# Designing a minibinder for a Rathayibacter methyltransferase

The target is a class I SAM-dependent methyltransferase from Rathayibacter.

Target sequence: MPEFVASAQTRFPYASFRVGSLLELDADFDALGGILAWYSLIHLAPAELLGAITALSTRLRPGGSLLLGFFEGPRTEVFAHAVTPAWFHPLETLRLLAEEARLDVTHTARRSIPGARDHGELIAVRR

Starting binder sequence: MKKEKVLIAINPYSEELKELRKAMRRLSKNSDVPLDPENVTISIASIDPIPKEGDLEELLDILEELFK

Computed backbone of the complex, before any changes:
């Protein structure tokens, strides 16, 4: 990964790149205007989801937006993904968790493609 | 207008990279913060397995298009 970070910094010298969990950000990395969590929570067990979404909500300023992309299915269910298991979640399950995490959900989407894993997505605004 | 920070946290595998361009545009439309390189932090999850070099290059290509 150090070679990727170096290549990325060369290509985008003004942007910031890091490798690490979004749950391990520095304490003063806050008041964010937006977060895109794109399939970055898919390996968390269901019991960990509320805590993770709440942590992201806490990093946003009030009025800031979260976009969450995930594998969507009719029930919470583990599956093999690369060498690390991942999870499908019902869209409504994640909508309710977001609401519990002080986020008002303003947009949801599902995409079902035959022969491929289904996509779920929500956009929410921090209260 | 103050400069506000944006976090983009990505799991950069081939399936996950699909439609990322559109997702970034949707976030930009639904926040009052422009997606400029100076405002954005890209966080790549601690990864096992390590992403393929081609997928990492695709991620950089996506970011280049969005930062134009």
């Amino acid at each position: 990964m150090p070679e990727f970070v170096a290549s990325a910094q060369t290509r985008f010298p003004y942007a910031s790149f890091r490798v690490g969990s979004l749950l391990e950000l520095d304490a003063d990395f806050d008041a964010l205007g937006g977060i895109l969590a794109w399939y970055s929570l898919i390996h968390l067990a269901p019991a960990e989801l509320l805590g993770a979404i709440t942590a992201l909500s806490t990093r946003l300023r009030p009025g800031g937006s979260l976009l969450l992309g995930f594998f969507e299915g009719p029930r919470t269910e583990v599956f093999a993904h690369a060498v690390t298991p991942a999870w499908f979640h019902p869209l409504e399950t994640l909508r309710l968790l977001a609401e519990e995490a002080r986020l008002d959900v303003t947009h949801t989407a599902r995409r079902s493609i035959p022969g491929a894993r289904d996509h779920g997505e929500l956009i929410a605004v921090r209260r | 207008m103050k400069k506000e920070k944006v976090l983009i946290a990505i799991n950069p595998y081939s399936e996950e990279l699909k439609e990322l361009r559109k997702a970034m545009r949707r976030l930009s439309k639904n926040s009052d913060v422009p997606l400029d390189p100076e405002n954005v932090t890209i966080s790549i999850a601690s990864i096992d397995p390590i992403p393929k070099e081609g997928d990492l290059e695709e991620l950089l290509d996506i970011l280049e298009e969005l930062f134009k």

None of these binders has been made or tested; all structures and binding effects are computed predictions.

## Design 1

Do A9->S, in the binder's first strand, and the loop swap S46->A affect binding?

Prediction: They don't appear to. S9 keeps alanine's backbone pairing with target L36 and W38 and adds a side-chain hydrogen bond to target S40. Position 46 goes from grazing the target to making no steady contact. The starting binder remains the current lead.

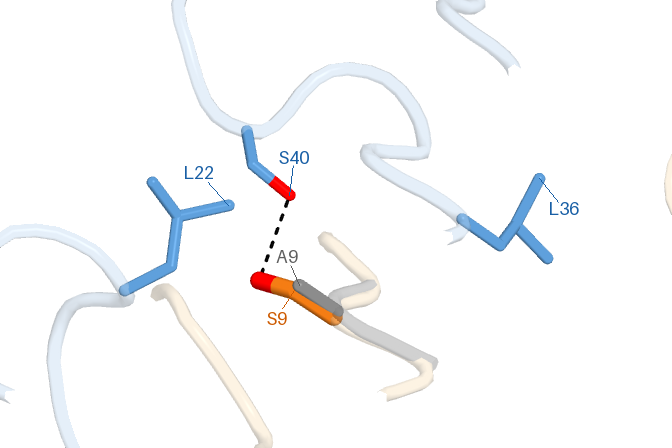
A9->S beside target L22, L36 and S40, with the old side chain gray, the new one orange and target residues blue. These views use one predicted model apiece and draw its polar contacts as dashes; the text counts only contacts that most of the models share.

## Design 2

Does the loop swap P49->K hold the target more firmly than the current lead does?

Prediction: No, about as firmly. Proline rests against target A82 and V83, while lysine touches only V83. That loss seems affordable, but the swap is not adopted.

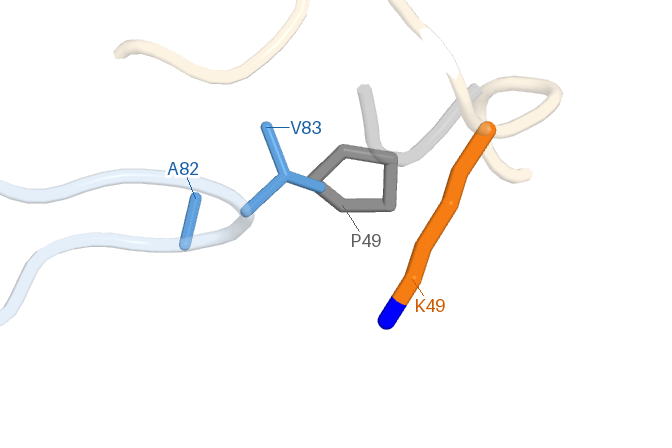
P49->K with target A82 and V83.

## Design 3

How would you rate A9->S together with L27->F in the first helix?

Prediction: Beneficial, most likely. S9 again hydrogen-bonds to target S40. F27 keeps leucine's contacts with target L36, S65 and L67, though not I35, and its larger ring may cover this mostly nonpolar patch better. Design 1 hints that serine is not enough, but neither swap is tried alone. Both enter the current lead.

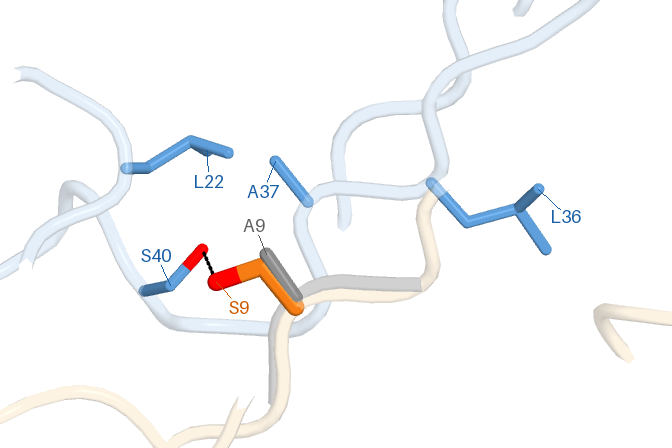
A9->S with target L22, L36, A37 and S40.

## Design 4

Would you keep or drop R26->Y in the first helix?

Prediction: Either way; binding doesn't shift. Arginine forms a salt bridge with target E121 but sits near the like charge of target R111. Tyrosine instead lies against target L67, E121 and I123, apparently an even trade. R26 stays.

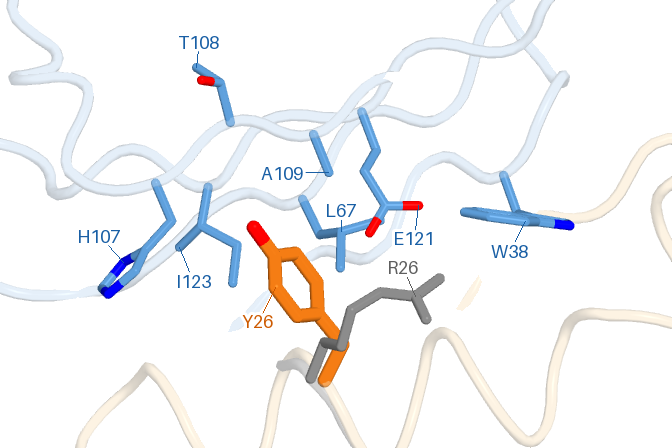
R26->Y with target residues including L67, E121 and I123.

## Design 5

Does binding get worse or better with E53->D in the second helix?

Prediction: Most likely neither. Neither acid makes steady contact with the target, so shortening the side chain probably matters little. E53 stays.

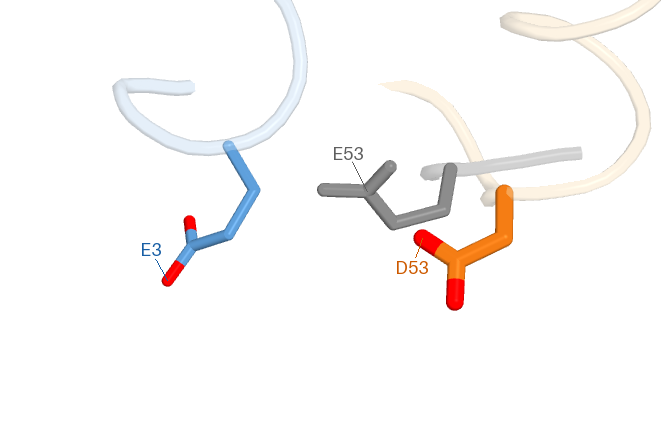
E53->D with target E3.

## Design 6

Would the loop swap I50->E hurt how the binder sticks?

Prediction: No, it should help, actually. Both side chains lie against target M1. Elsewhere, binder E4 gains contact with target R61, while binder K5 loses target D30 and L32. Glutamate may suit the nearby amino terminus, but the contacts don't explain the gain. E50 joins the current lead.

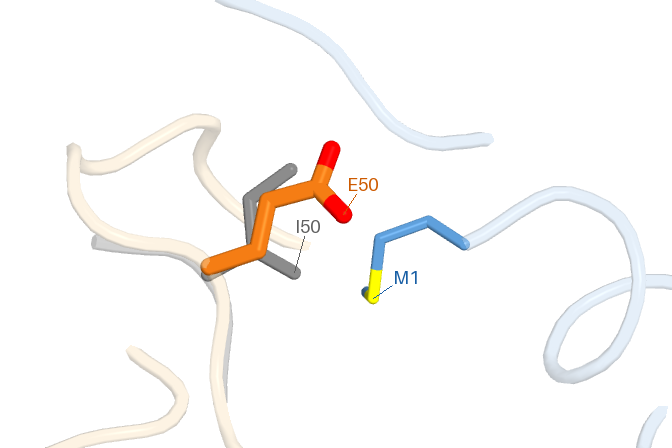
I50->E with target M1.

## Design 7

Tell me whether I42->V and S43->E, both in the second strand, affect binding.

Prediction: They don't appear to. V42 retains isoleucine's backbone pairing and its contact with target F17. E43 replaces serine's hydrogen bond to target R18 with a salt bridge and also reaches target G20, S21 and L22. Despite these additions, the pair is not adopted.

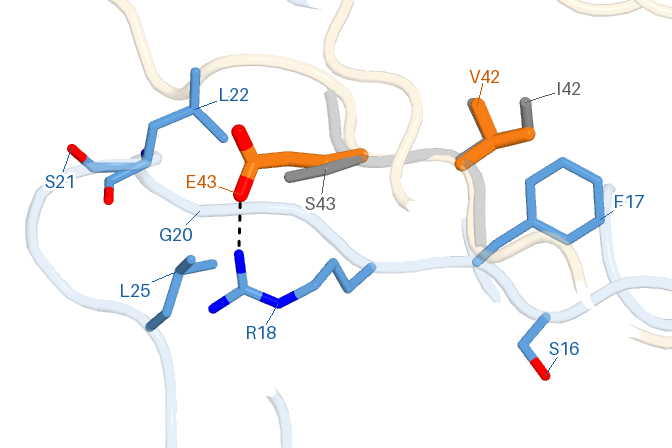
I42->V and S43->E with target residues including F17, R18 and L22.

## Design 8

I'm curious: do N11->D, in the first strand, and the loop swap Y13->M give a firmer hold than the current lead has?

Prediction: No, a weaker one. N11 hydrogen-bonds to target H43 and the backbone of Y39, whereas D11 only brushes them. Y13 rests on target A82 and V83, but M13 finds no steady partner. Either loss could be responsible, and both swaps are discarded.

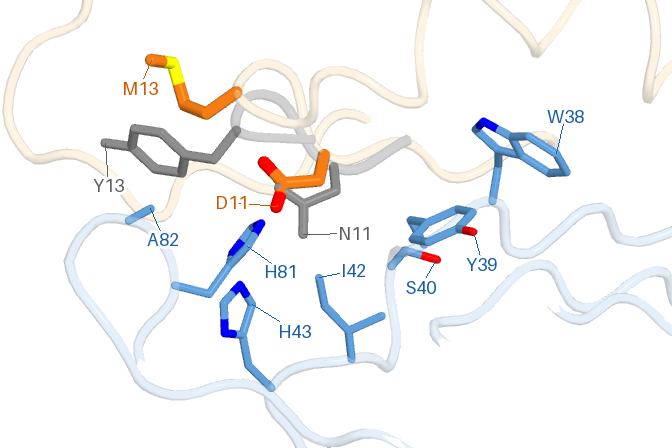
N11->D and Y13->M with target residues including Y39, H43 and A82.

## Design 9

Rate N11->D combined with S43->E.

Prediction: Neutral, most likely. With Y13 present, D11 keeps asparagine's contact with target Y39 and its hydrogen bond to H43. E43 again forms a salt bridge with target R18. This points toward Y13->M as the trouble in design 8, although E43 could be masking a cost. The current lead stands.

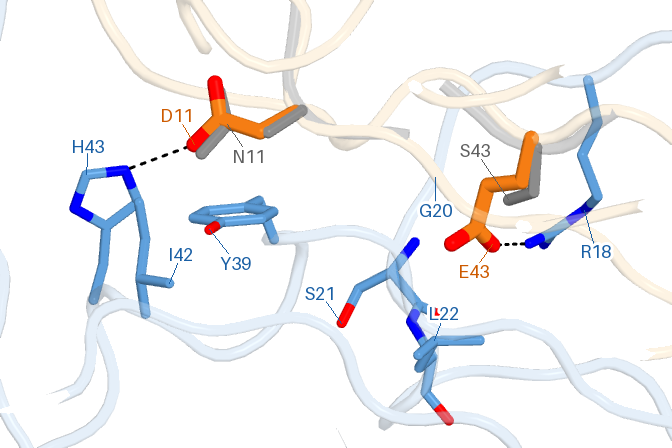
N11->D and S43->E with target residues including R18, Y39 and H43.

## Design 10

Would you keep or drop E19->F, in the first helix, paired with I42->T?

Prediction: Drop it; binding suffers. Glutamate only skims target W38 and R111, while F19 presses against both, plus I113 and H119. T42 retains isoleucine's contacts but puts a polar hydroxyl near target F17. That mismatch or crowding by F19 could be the cause.

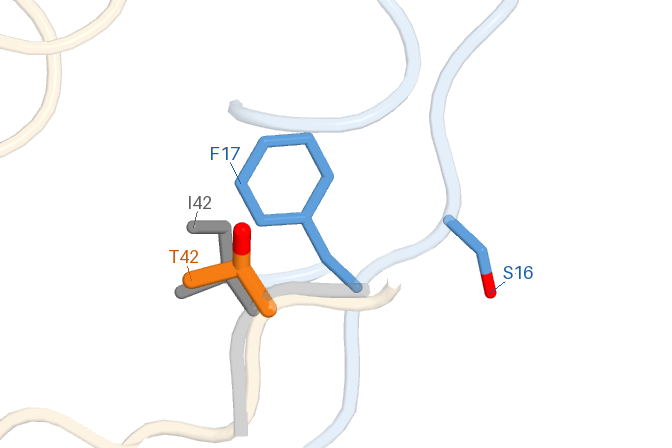
I42->T with target S16 and F17.

## Design 11

Is binding worse or better with I42->W plus E64->R in the second helix?

Prediction: Worse, most likely. R64 still touches target F12, but the salt bridge to target R11 gives way to a potentially repulsive pairing. W42 keeps isoleucine's contacts, yet binder V40 loses its backbone bond to target S16, perhaps displaced by the bulk. Neither swap is kept.

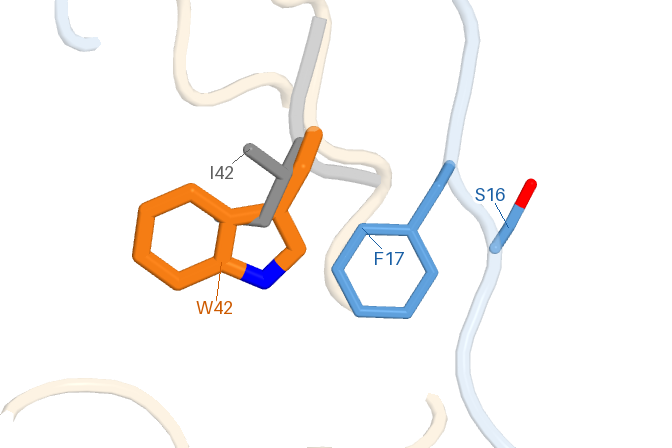
I42->W with target S16 and F17.

## Design 12

Would R26->Y together with F67->I, in the second helix, hurt binding?

Prediction: Yes, it should hurt. Y26 makes the same trade that looks neutral in design 4. F67 nestles against target F12, Y14, A15 and F17, and isoleucine holds none of them steadily. Losing that ring is the likelier cause, and the pair is dropped.

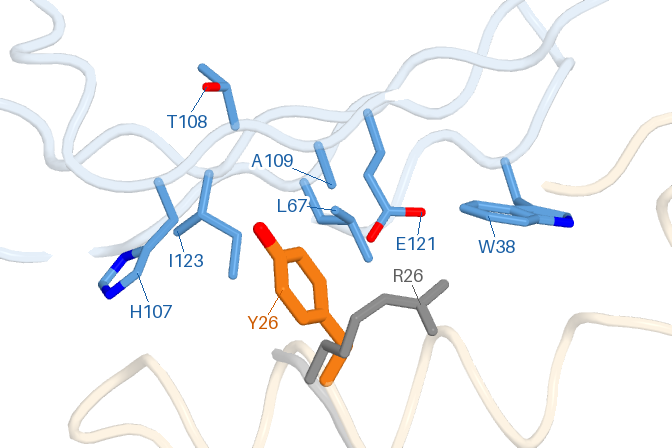
R26->Y with target residues including L67, E121 and I123.

## Design 13

Does I42->V on its own affect binding?

Prediction: It seems to: binding weakens. Valine still pairs with target S16 and R18 and touches F17, so its contacts don't explain the decline. Being one carbon smaller, it may fill the space less well, a cost E43 perhaps offsets in design 7. I42 stays.

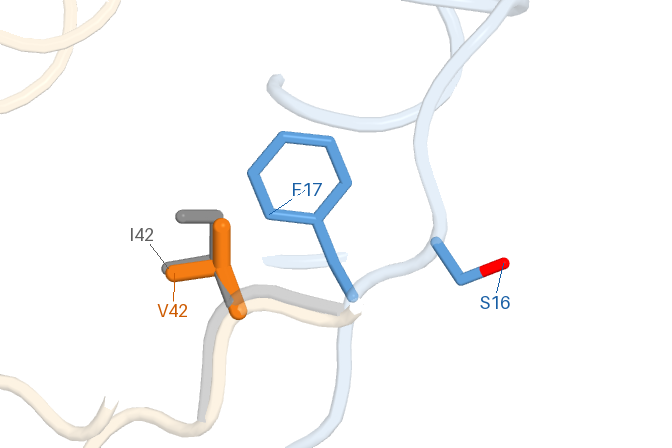
I42->V with target S16 and F17.

## Design 14

Does A23->Q, in the first helix, bind the target more firmly than the current lead?

Prediction: No, far less firmly. Glutamine keeps alanine's contact with target W38 and even adds a hydrogen bond to target E121. A plausible reading is that the helix sits too close here to accept a long polar side chain comfortably. A23 stays.

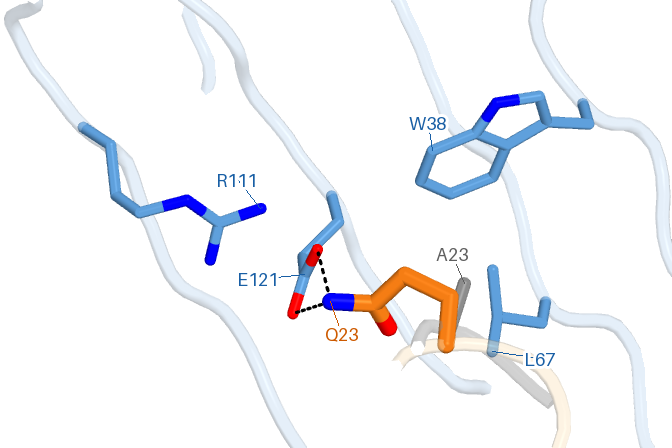
A23->Q with target W38, L67, R111 and E121.

## Design 15

How would you rate E15->I, in the first helix, with V40->L in the second strand?

Prediction: Neutral, most likely. Position 15 gives up a salt bridge to target R117 and gains a backbone hydrogen bond to target W38. L40 pairs with target S16 through its backbone as valine does, which may explain the tolerance there. The current lead is unchanged.

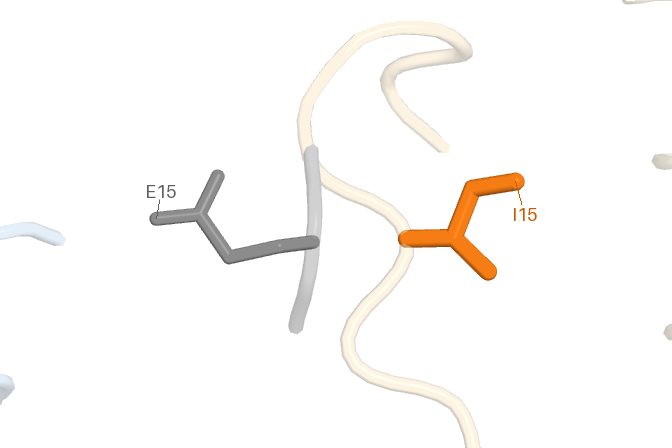
E15->I, with the old binder overlaid on the new pose and no target residue near enough to draw.

## Design 16

Would you keep or drop the loop swap Y13->T?

Prediction: Drop it; binding suffers badly. Threonine loses tyrosine's contacts with target A82 and V83 and merely grazes H81. Methionine also fails to hold this patch in design 8, suggesting that it calls for a broad aromatic ring.

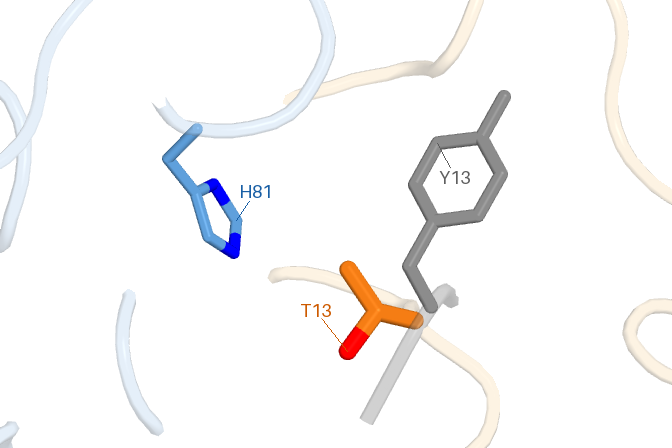
Y13->T near target H81, with the old binder overlaid on the new pose.

## Design 17

Can you tell me whether I42->W alone makes binding worse or better?

Prediction: Worse, most likely. This time tryptophan loses isoleucine's contact with target F17 and its backbone bond to R18, keeping only the bond to S16. The ring seems too large, so design 11's decline need not come from E64->R. I42 stays.

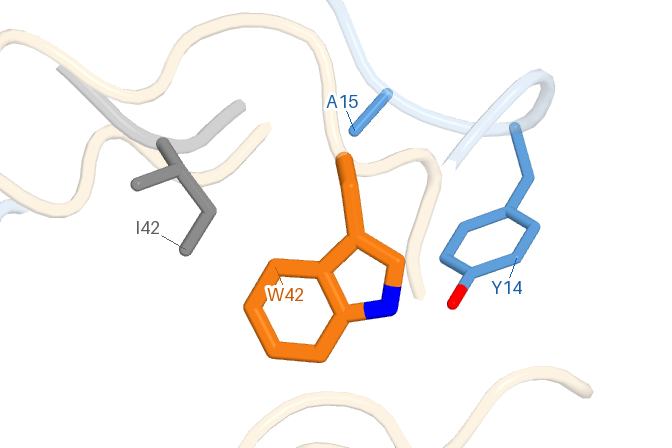
I42->W near target Y14 and A15, with the old binder overlaid on the new pose.

## Design 18

Would F27->H, with L56->V in the second helix, hurt binding?

Prediction: Yes, it probably would. F27 covers target G34, L36, S65 and L67, while the more polar histidine retains only L67. Shortening L56 preserves contact with target F4 but loses M1. Either loss of nonpolar packing could matter, and neither swap is kept.

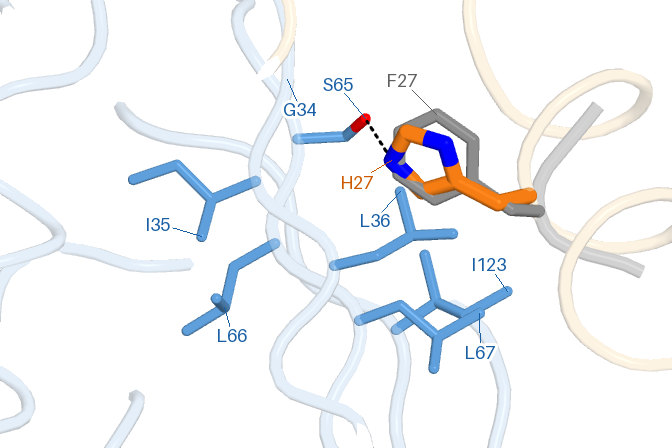
F27->H with target residues including G34, L36, S65 and L67.

## What the target wants

The best predicted binder is design 6, carrying A9->S, L27->F and I50->E.

Final sequence: MKKEKVLISINPYSEELKELRKAMRRFSKNSDVPLDPENVTISIASIDPEPKEGDLEELLDILEELFK

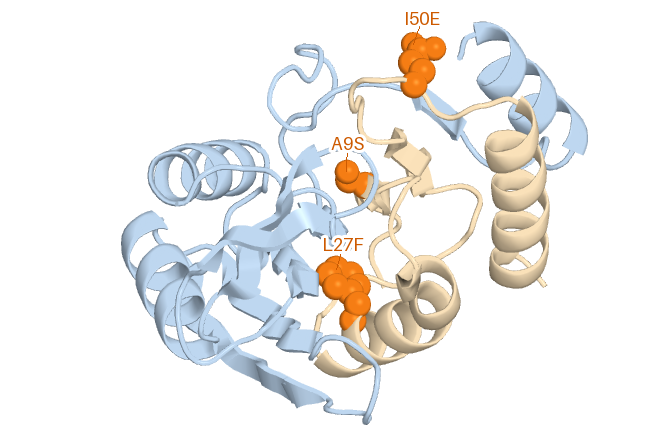
The final complex, with the target pale blue, the binder pale orange and side chains that differ from the start as orange spheres.

The predictions favor a binder whose strands pair with the target's backbone: L7 and S9 along target G34 to W38, and V40 to I44 along target S16 to G20. Isoleucine does best at binder position 42, beside target F17, where valine and tryptophan each weaken predicted binding.

Around those strands, the models favor tyrosine at binder position 13 for target A82 and V83, and a small alanine at 23 against target W38. With less certainty, since the swaps come in pairs, they favor phenylalanine at 27 for target L36 and L67 and at 67 for the patch around target F12. Binder L56 and L60 cover target F4, while D61 and E64 complement target R11. Serine at 9 and glutamate at 50 belong to the preferred design, though their contributions are less well explained.

Binder positions 15, 26, 40, 43, 49 and 53 appear to tolerate the substitutions tried. Above all, the predictions argue against shrinking Y13 or enlarging A23, even to gain a hydrogen bond.